# A nanobody against a bacterial molybdopterin synthase sulfur carrier subunit

A phenylalanine stands out on one strand of the target, a bacterial molybdopterin synthase sulfur carrier subunit, with arginines nearby and a proline-rich loop alongside. The binder is a 114-residue nanobody (VHH). All structures and binding effects here are computed by a model, and none is measured.

Target sequence: MTVKVRFFAVLRERTGVSSTVLTFEGSPSVHEAWQLLQQQYPVLGPFSECVTFAVNREYVNQHHRLHDGDELALIPPVSGGCDREVQ

Starting nanobody: QVQLVESGGGLVQVGGSLRLSCVVSGSIPSIYSIGWYRQAPGKRREMVADIMEDGTEIYAGSVKGRFTISRDNAKKTSYLQMNNVKPEDTGVYYCRLWSSSEYWGQGTQVTVSS

Modelled complex:
Amino acid sequence: MTVKVRFFAVLRERTGVSSTVLTFEGSPSVHEAWQLLQQQYPVLGPFSECVTFAVNREYVNQHHRLHDGDELALIPPVSGGCDREVQ
Amino acid sequence: QVQLVESGGGLVQVGGSLRLSCVVSGSIPSIYSIGWYRQAPGKRREMVADIMEDGTEIYAGSVKGRFTISRDNAKKTSYLQMNNVKPEDTGVYYCRLWSSSEYWGQGTQVTVSS
């Protein structure tokens, strides 16, 4: 299955691209896709706990299941959001 | 420096409509996204809608089909058309602009009454 990924704002700057494509053998969750993206783009690591997700132009949580041809958008957090969590 | 000024808030009856505007001024980045967020008393600020730098519109499920975000780059203005409003839409609505940095407006109050 194939998922189109969109990067915006600071995420686009840090990765150097506005989009990429992920290929999976199954039906991943948004969380699983996000983990793969962080492996491919280690610069995304600082955002691991606070990125907002949208699938096909609707905000979703990380448990949302992805299907072939879905568009996954990564939206950077509200300023200061990442620093509020003790992980 | 970027300044955002929201307007168009006020009192609206359940099922009614209201249009919010966000005027952007100052040293505006050539590429930016703009969004609308809201905060009800005692609640966290939540995402309502974003319109991305390429025109892609993203909505919260609770407003999809009822609200429409748009932008007019020539007027440096974003609009949030709120239709079929519900009591849960009550709150302060904030405009956010982001690129490499983010900027917020001061907010405009929307109150939905029966």

Numbering runs sequentially along each chain and follows no antibody scheme. Each round makes replacements in the binder and compares the result with the parent sequence, the best design so far.

## 1. p.Asp54Ser

Round one evaluates p.Asp54Ser, and the result is a far looser predicted binder than the parent sequence. Binder Asp54, in CDR2, forms a salt bridge with target Arg6. With serine, the model finds no dependable placement for the nanobody, which suggests that the negative charge matters. The replacement is dropped.

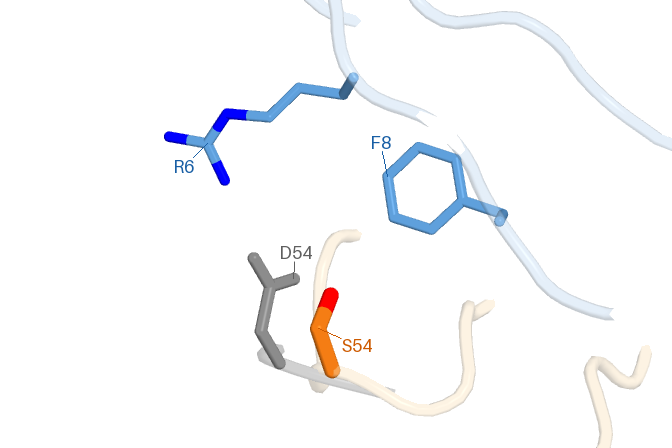
Close-up of p.Asp54Ser with target Arg6 and Phe8, showing the old side chain in gray, the new one in orange and target residues in blue. Throughout, dashed lines are the polar contacts of just the one model drawn; only those that persist from model to model count as bonds in the text.

## 2. p.Ile58Asp

In silico, the p.Ile58Asp variant's affinity declines steeply. Binder Ile58, in CDR2, rests against target Ala54, Arg57, Glu58, Tyr59 and Ile75. The variant has no reliable docked arrangement, probably because aspartate puts a charge where a nonpolar side chain is needed. Isoleucine stays.

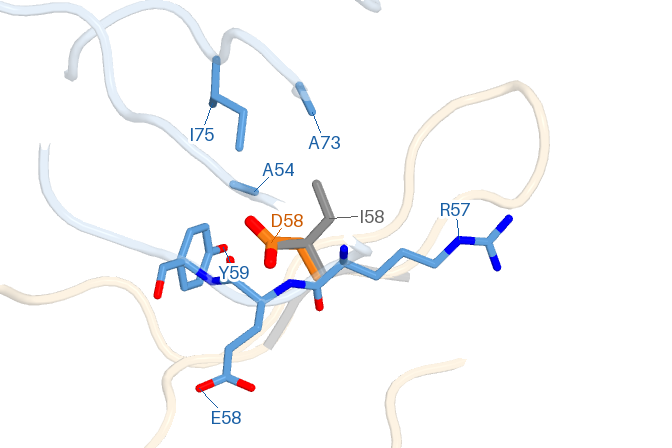
p.Ile58Asp overlaid on the parent's pose, with target Ala54, Arg57, Glu58, Tyr59, Ala73 and Ile75.

## 3. p.Ser100Lys

Per the model, binding after p.Ser100Lys moves neither up nor down. Binder Ser100, in CDR3, only grazes Glu13 on a target helix. Lysine does the same, forming no salt bridge despite its complementary charge. The parent sequence is kept.

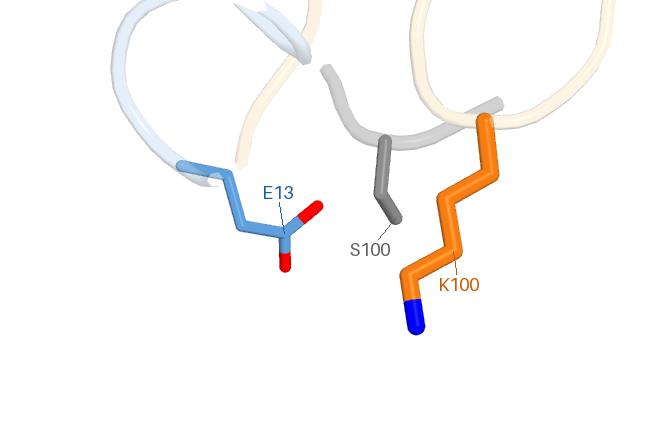
Close-up of p.Ser100Lys beside target Glu13.

## 4. p.Tyr59Leu

Taken on its own, p.Tyr59Leu appears binding-neutral in the prediction. Binder Tyr59, in CDR2, hydrogen-bonds backbone to backbone with target Arg57 and Tyr59. Leucine preserves these bonds, which likely explains the tolerance, although binder Lys64 stops packing against target Glu58. The replacement is not adopted.

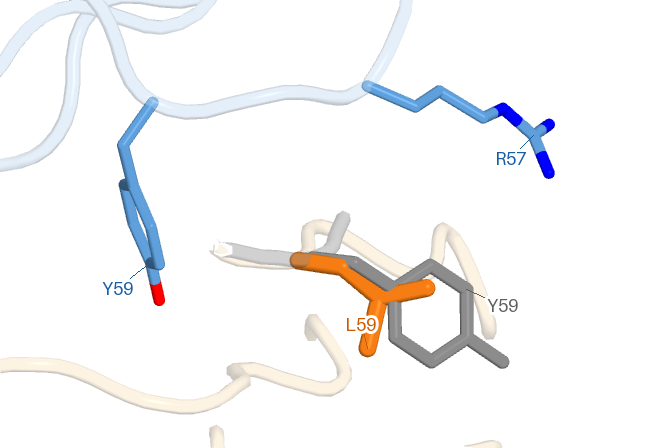
Close-up of p.Tyr59Leu with target Arg57 and Tyr59.

## 5. p.Ile58Thr

The model suggests that p.Ile58Thr makes the nanobody a much looser binder. The contacts of binder Ile58 around target Ala54 and Ile75 give way to an uncertain complex. Threonine is branched like isoleucine but smaller and polar, so this position seems to need nonpolar bulk, beyond simply being uncharged. Isoleucine again stays.

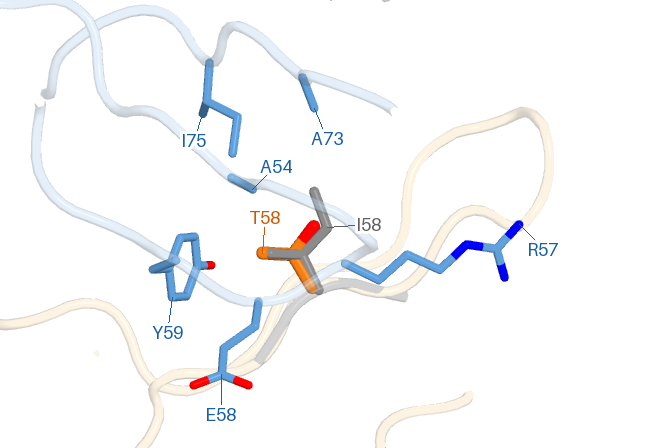
p.Ile58Thr superposed on the parent's pose, with target Ala54, Arg57, Glu58, Tyr59, Ala73 and Ile75.

## 6. p.Ser100Gly

Predicted annotation for p.Ser100Gly: strongly affinity-reducing. Binder Ser100 merely brushes target Glu13, so its contacts do not explain why the model can no longer place the nanobody convincingly. Since lysine is tolerated, glycine may make CDR3 too flexible. Serine is retained.

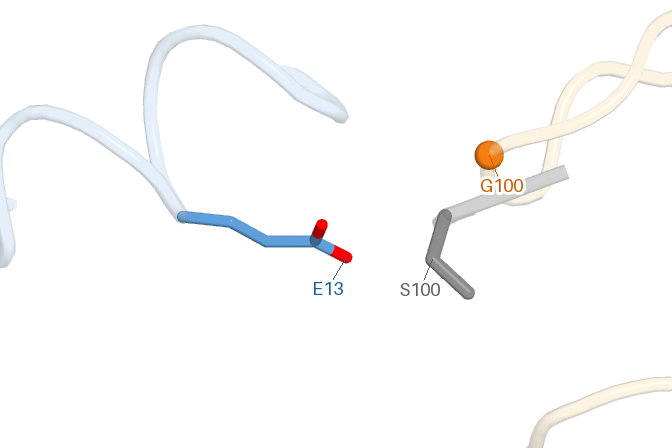
Close-up of p.Ser100Gly near target Glu13.

## 7. p.Glu53Tyr

This round evaluates p.Glu53Tyr, giving a far looser modelled binder than the parent sequence. Binder Glu53, in CDR2, lies against target Phe8 and forms a salt bridge with Arg12. No trustworthy pose emerges with tyrosine, plausibly because a bulky neutral ring cannot replace the charge pair. The variant is set aside.

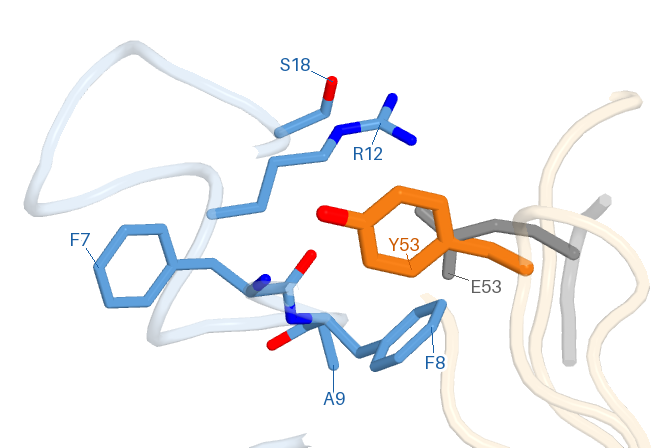
p.Glu53Tyr overlaid on the parent's pose, with target Phe7, Phe8, Ala9, Arg12 and Ser18.

## 8. p.Asp50Gln/p.Met52Thr/p.Asp54Thr

In silico, the affinity of p.Asp50Gln/p.Met52Thr/p.Asp54Thr falls sharply. In the parent's CDR2, Asp50 hydrogen-bonds to target Tyr59, Met52 covers target Phe8 and Ile75, and Asp54 pairs with target Arg6. The variant's placement is unresolved. Losing the charge at 54 could suffice, judging by round 1, so the other replacements cannot be assessed. None is kept.

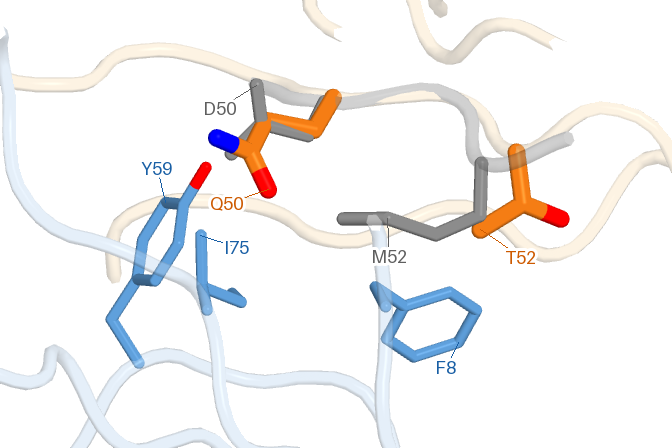
p.Asp50Gln/p.Met52Thr superposed on the parent's pose, with target Phe8, Tyr59 and Ile75.

## 9. p.Ile58Leu/p.Trp98Ser/p.Glu102Gln

Per the model, binding after p.Ile58Leu/p.Trp98Ser/p.Glu102Gln moves downward. Binder Leu58 keeps the isoleucine's contacts except target Glu58. In CDR3, Trp98 lies against target Ala9, Ile75 and Pro76, whereas serine just skims Ala9 and Pro76. Binder Gln102 trades the glutamate's packing and hydrogen bond at target Ser79 for contact with Val78, and binder Glu53 leaves target Phe8. This round cannot assign the loss to one replacement, and the set is dropped.

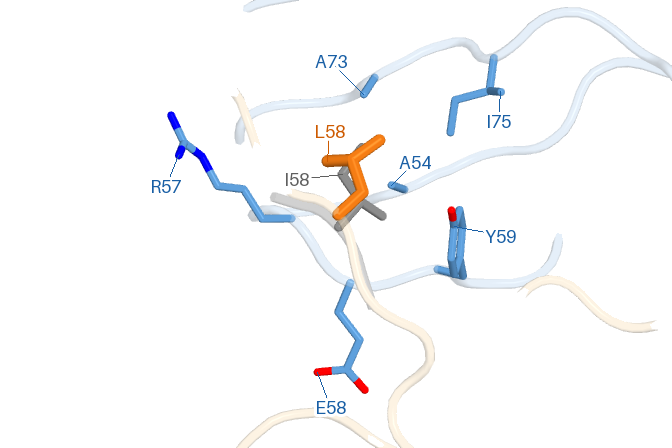
Close-up of p.Ile58Leu with target Ala54, Arg57, Glu58, Tyr59, Ala73 and Ile75.

## 10. p.Asp50Leu

Taken on its own, p.Asp50Leu appears to disfavor predicted binding. Binder Asp50 hydrogen-bonds to target Tyr59, while leucine instead touches target Ile75. Binder Met47, in the framework, also loses target Thr52, and binder Ile58 loses target Glu58 and Tyr59. The new nonpolar contact apparently does not repay this wider disturbance, and aspartate stays.

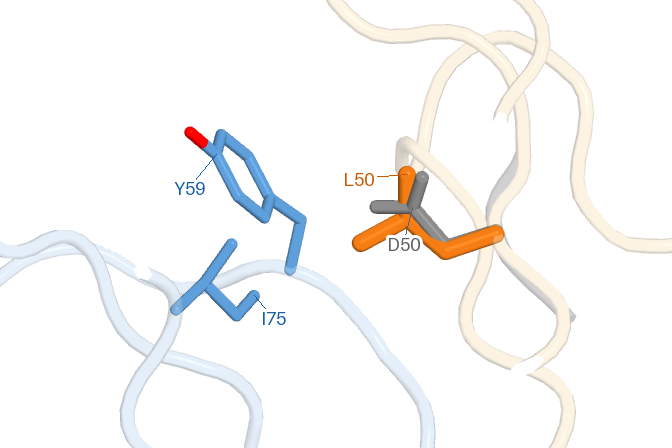
Close-up of p.Asp50Leu with target Tyr59 and Ile75.

## 11. p.Trp98Ser

By the model's estimate, p.Trp98Ser likely makes the nanobody a tighter binder. Tryptophan's packing against target Ala9, Ile75 and Pro76 shrinks to a light touch on Ala9 and Pro76, and binder Lys64 stops packing against target Glu58. These losses do not explain the gain, though the large ring may be an awkward fit. The decline in round 9 therefore probably involves one or both of its other replacements. Ser98 enters the parent sequence.

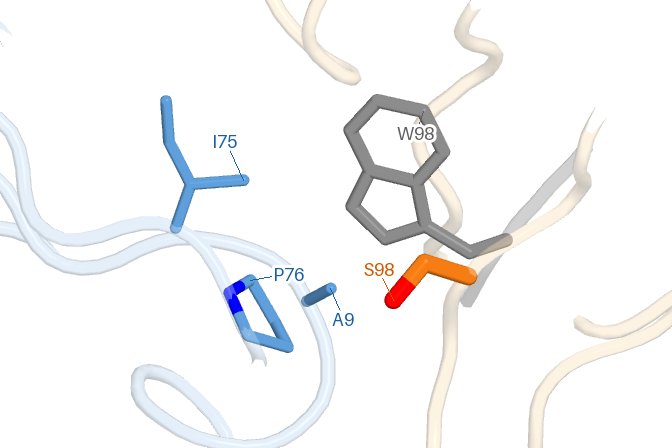
Close-up of p.Trp98Ser with target Ala9, Ile75 and Pro76.

## 12. p.Thr56Ser/p.Glu57Gln/p.Ser100Ala

Predicted annotation for p.Thr56Ser/p.Glu57Gln/p.Ser100Ala: affinity-reducing. Binder Thr56, in CDR2, meets target Phe8 and Arg57, while serine only grazes Arg6 and Arg57. Binder residue 57 remains in marginal contact with target Arg57, and Ala100 keeps a faint touch on target Glu13 but loses Val10. Thinner packing at 56 is a plausible cause, though it is not isolated. The parent sequence stands.

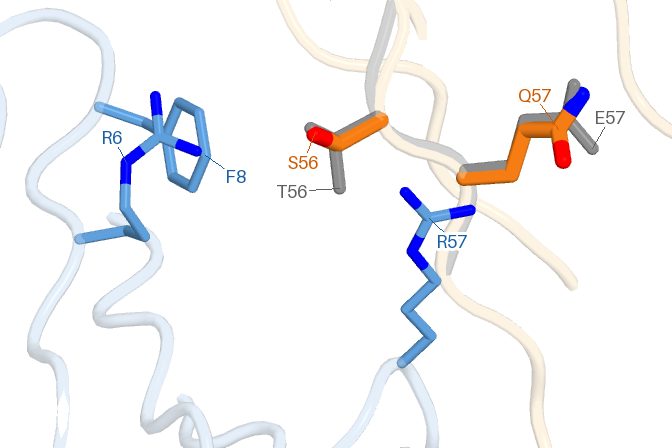
Close-up of p.Thr56Ser/p.Glu57Gln with target Arg6, Phe8 and Arg57.

## 13. p.Arg96Glu

Here p.Arg96Glu is evaluated, and the resulting nanobody is predicted to bind far more loosely. Binder Arg96, in CDR3, hydrogen-bonds to the backbone of target Pro77 and leans on Val78. The variant yields no credible complex. Glutamate is shorter, reverses the charge and cannot donate to a backbone carbonyl, any of which could contribute. Arginine is retained.

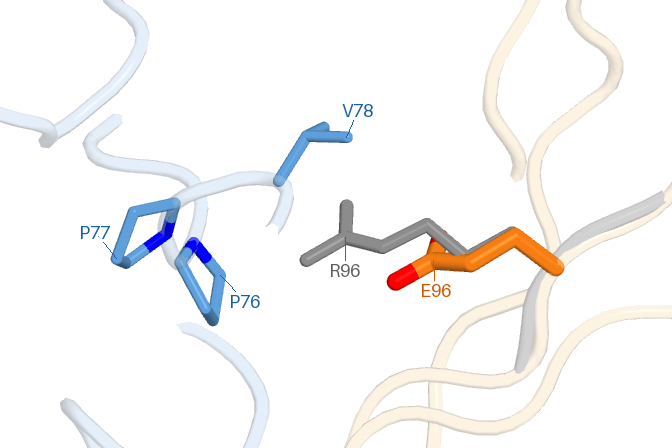
p.Arg96Glu overlaid on the parent's pose, with target Pro76, Pro77 and Val78.

## 14. p.Thr56Tyr

In silico, the p.Thr56Tyr variant's affinity improves over the parent sequence. Binder Thr56 reaches target Phe8 and Arg57. Tyrosine keeps both, extends across Arg6, Glu71 and Ala73, and hydrogen-bonds to Glu71. A broad ring with a polar tip seems to suit this partly charged strand surface.

Elsewhere, binder Lys64 regains target Glu58 and bonds to the backbone of target Asn56. Binder Ile58 loses target Arg57, binder Ala60 loses target Tyr59, and binder Arg96 gives up its bond to target Pro77. Tyr56 is carried forward.

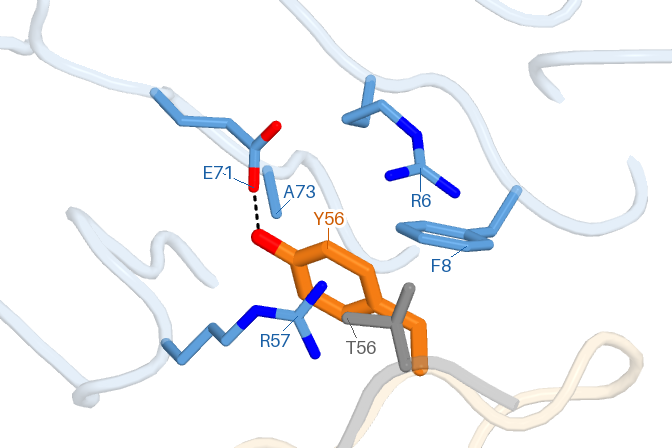
Close-up of p.Thr56Tyr with target Arg6, Phe8, Arg57, Glu71 and Ala73.

## 15. p.Ser98Leu

Per the model, p.Ser98Leu leaves binding about where it is. Binder Ser98 now has no persistent target contact, and leucine adds one with target Val78. There appears to be room for an aliphatic side chain, but little reward. Serine stays.

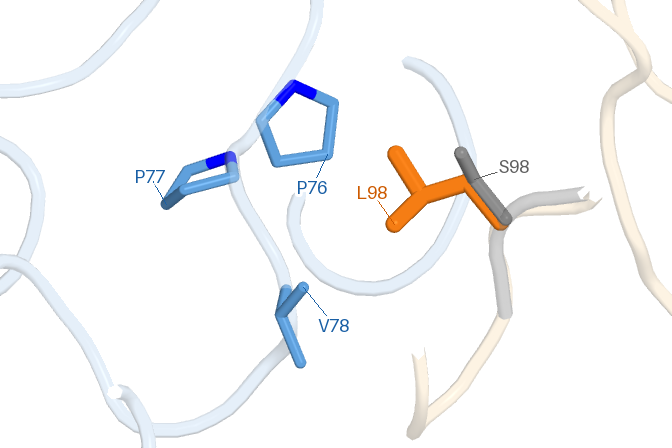
Close-up of p.Ser98Leu with target Pro76, Pro77 and Val78.

## 16. p.Pro29Ser/p.Gly55Asp/p.Glu102Tyr

Taken together, p.Pro29Ser/p.Gly55Asp/p.Glu102Tyr appears to favor predicted binding. Binder positions 29 (CDR1) and 55 (CDR2) make no lasting target contact before or after. Binder Glu102 touches target Val78, whereas tyrosine lies against both Pro77 and Val78 and hydrogen-bonds to the Val78 backbone.

Binder Tyr32 also gains packing with target Ala9 and a hydrogen bond to Glu13, and binder Asp54 adds a salt bridge to target Arg12. Meanwhile, binder Asp50 loses its bonds to target Tyr59, and binder Glu53 leaves target Phe8. Aromatic rings often pair well with proline, but Tyr102 is not tested alone, and the other replacements may reshape the loops. All three join the parent sequence.

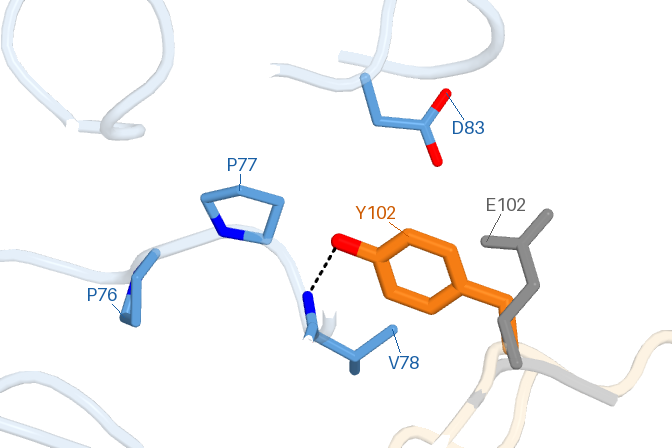
Close-up of p.Glu102Tyr with target Pro76, Pro77, Val78 and Asp83.

## 17. p.Ser98Phe

The model indicates that p.Ser98Phe likely makes the nanobody a looser binder. Binder Ser98 just skims target Val78. Phenylalanine settles against target Pro76, but binder Tyr102 loses its bond to the Val78 backbone. Alongside the tryptophan and leucine results, this suggests that aromatic rings fit poorly at 98. Serine is kept.

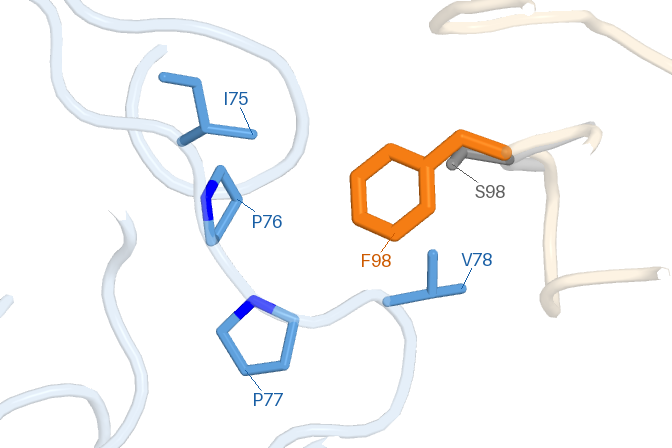
Close-up of p.Ser98Phe with target Ile75, Pro76, Pro77 and Val78.

## 18. p.Asp54Ala/p.Tyr56Arg/p.Tyr102Gly

Predicted annotation for p.Asp54Ala/p.Tyr56Arg/p.Tyr102Gly: strongly affinity-reducing. Alanine removes the charge that pairs with target Arg6 and Arg12, arginine replaces the ring lying between target arginines with a like charge, and glycine removes the side chain covering target Pro77 and Val78. The model cannot settle on a pose, and the blame cannot be divided. All three are discarded.

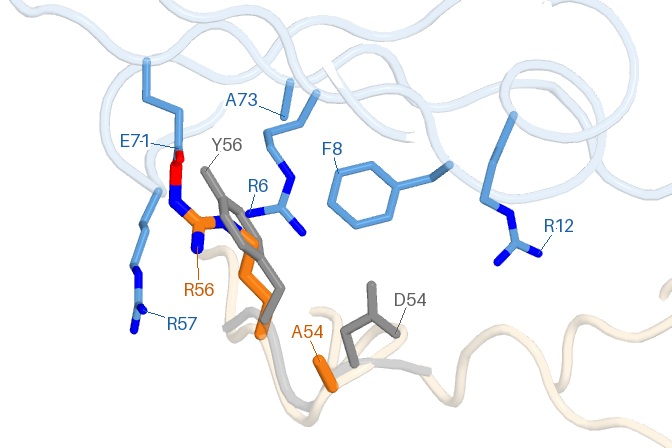
Close-up of p.Asp54Ala/p.Tyr56Arg with target Arg6, Phe8, Arg12, Arg57, Glu71 and Ala73.

## The resulting design and the target's preferences

The best design comes from round 16 and carries p.Pro29Ser/p.Gly55Asp/p.Thr56Tyr/p.Trp98Ser/p.Glu102Tyr. It is predicted to bind far better than the starting nanobody, with a confidently modelled interface.

Final sequence: QVQLVESGGGLVQVGGSLRLSCVVSGSISSIYSIGWYRQAPGKRREMVADIMEDDYEIYAGSVKGRFTISRDNAKKTSYLQMNNVKPEDTGVYYCRLSSSSYYWGQGTQVTVSS

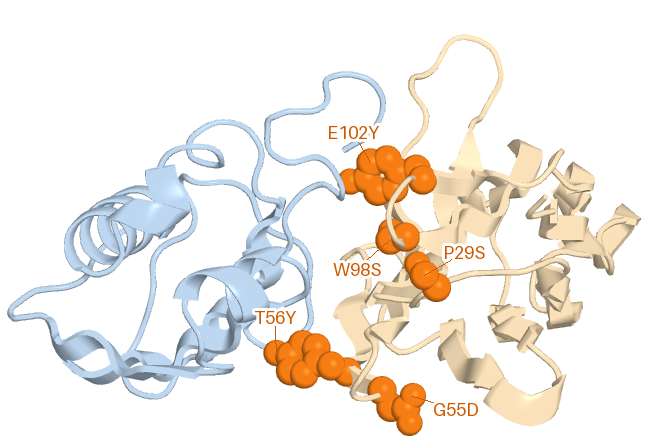
The final complex, with the target in pale blue, the binder in pale orange and side chains that differ from the start as orange spheres.

The predictions favor an interface led by CDR2. Acidic binder residues at 53 and 54 answer target Arg12 and Arg6, isoleucine at 58 supplies nonpolar bulk against target Ala54, Tyr59 and Ile75, and tyrosine at 56 spans target Phe8 and its neighbors while bonding to Glu71. Binder Met52 also covers target Phe8 and Ile75, though it is never varied alone. Binder position 59 works through its backbone and accepts leucine.

Around this core, binder Tyr32 meets target Ala9 and Glu13, and framework Met47 and Lys64 reach the target's Thr52-to-Tyr59 stretch. Binder Tyr102 covers target Pro77 and Val78, with its benefit seen only in combination. Position 98 does best with serine or leucine.

The predictions disfavor removing the binder's charge at 53 or 54, polar residues at 58, aromatic rings at 98 and glycine at 100. They also argue against leucine at 50 and glutamate at 96, even though the original hydrogen bonds from those positions are absent in the final model.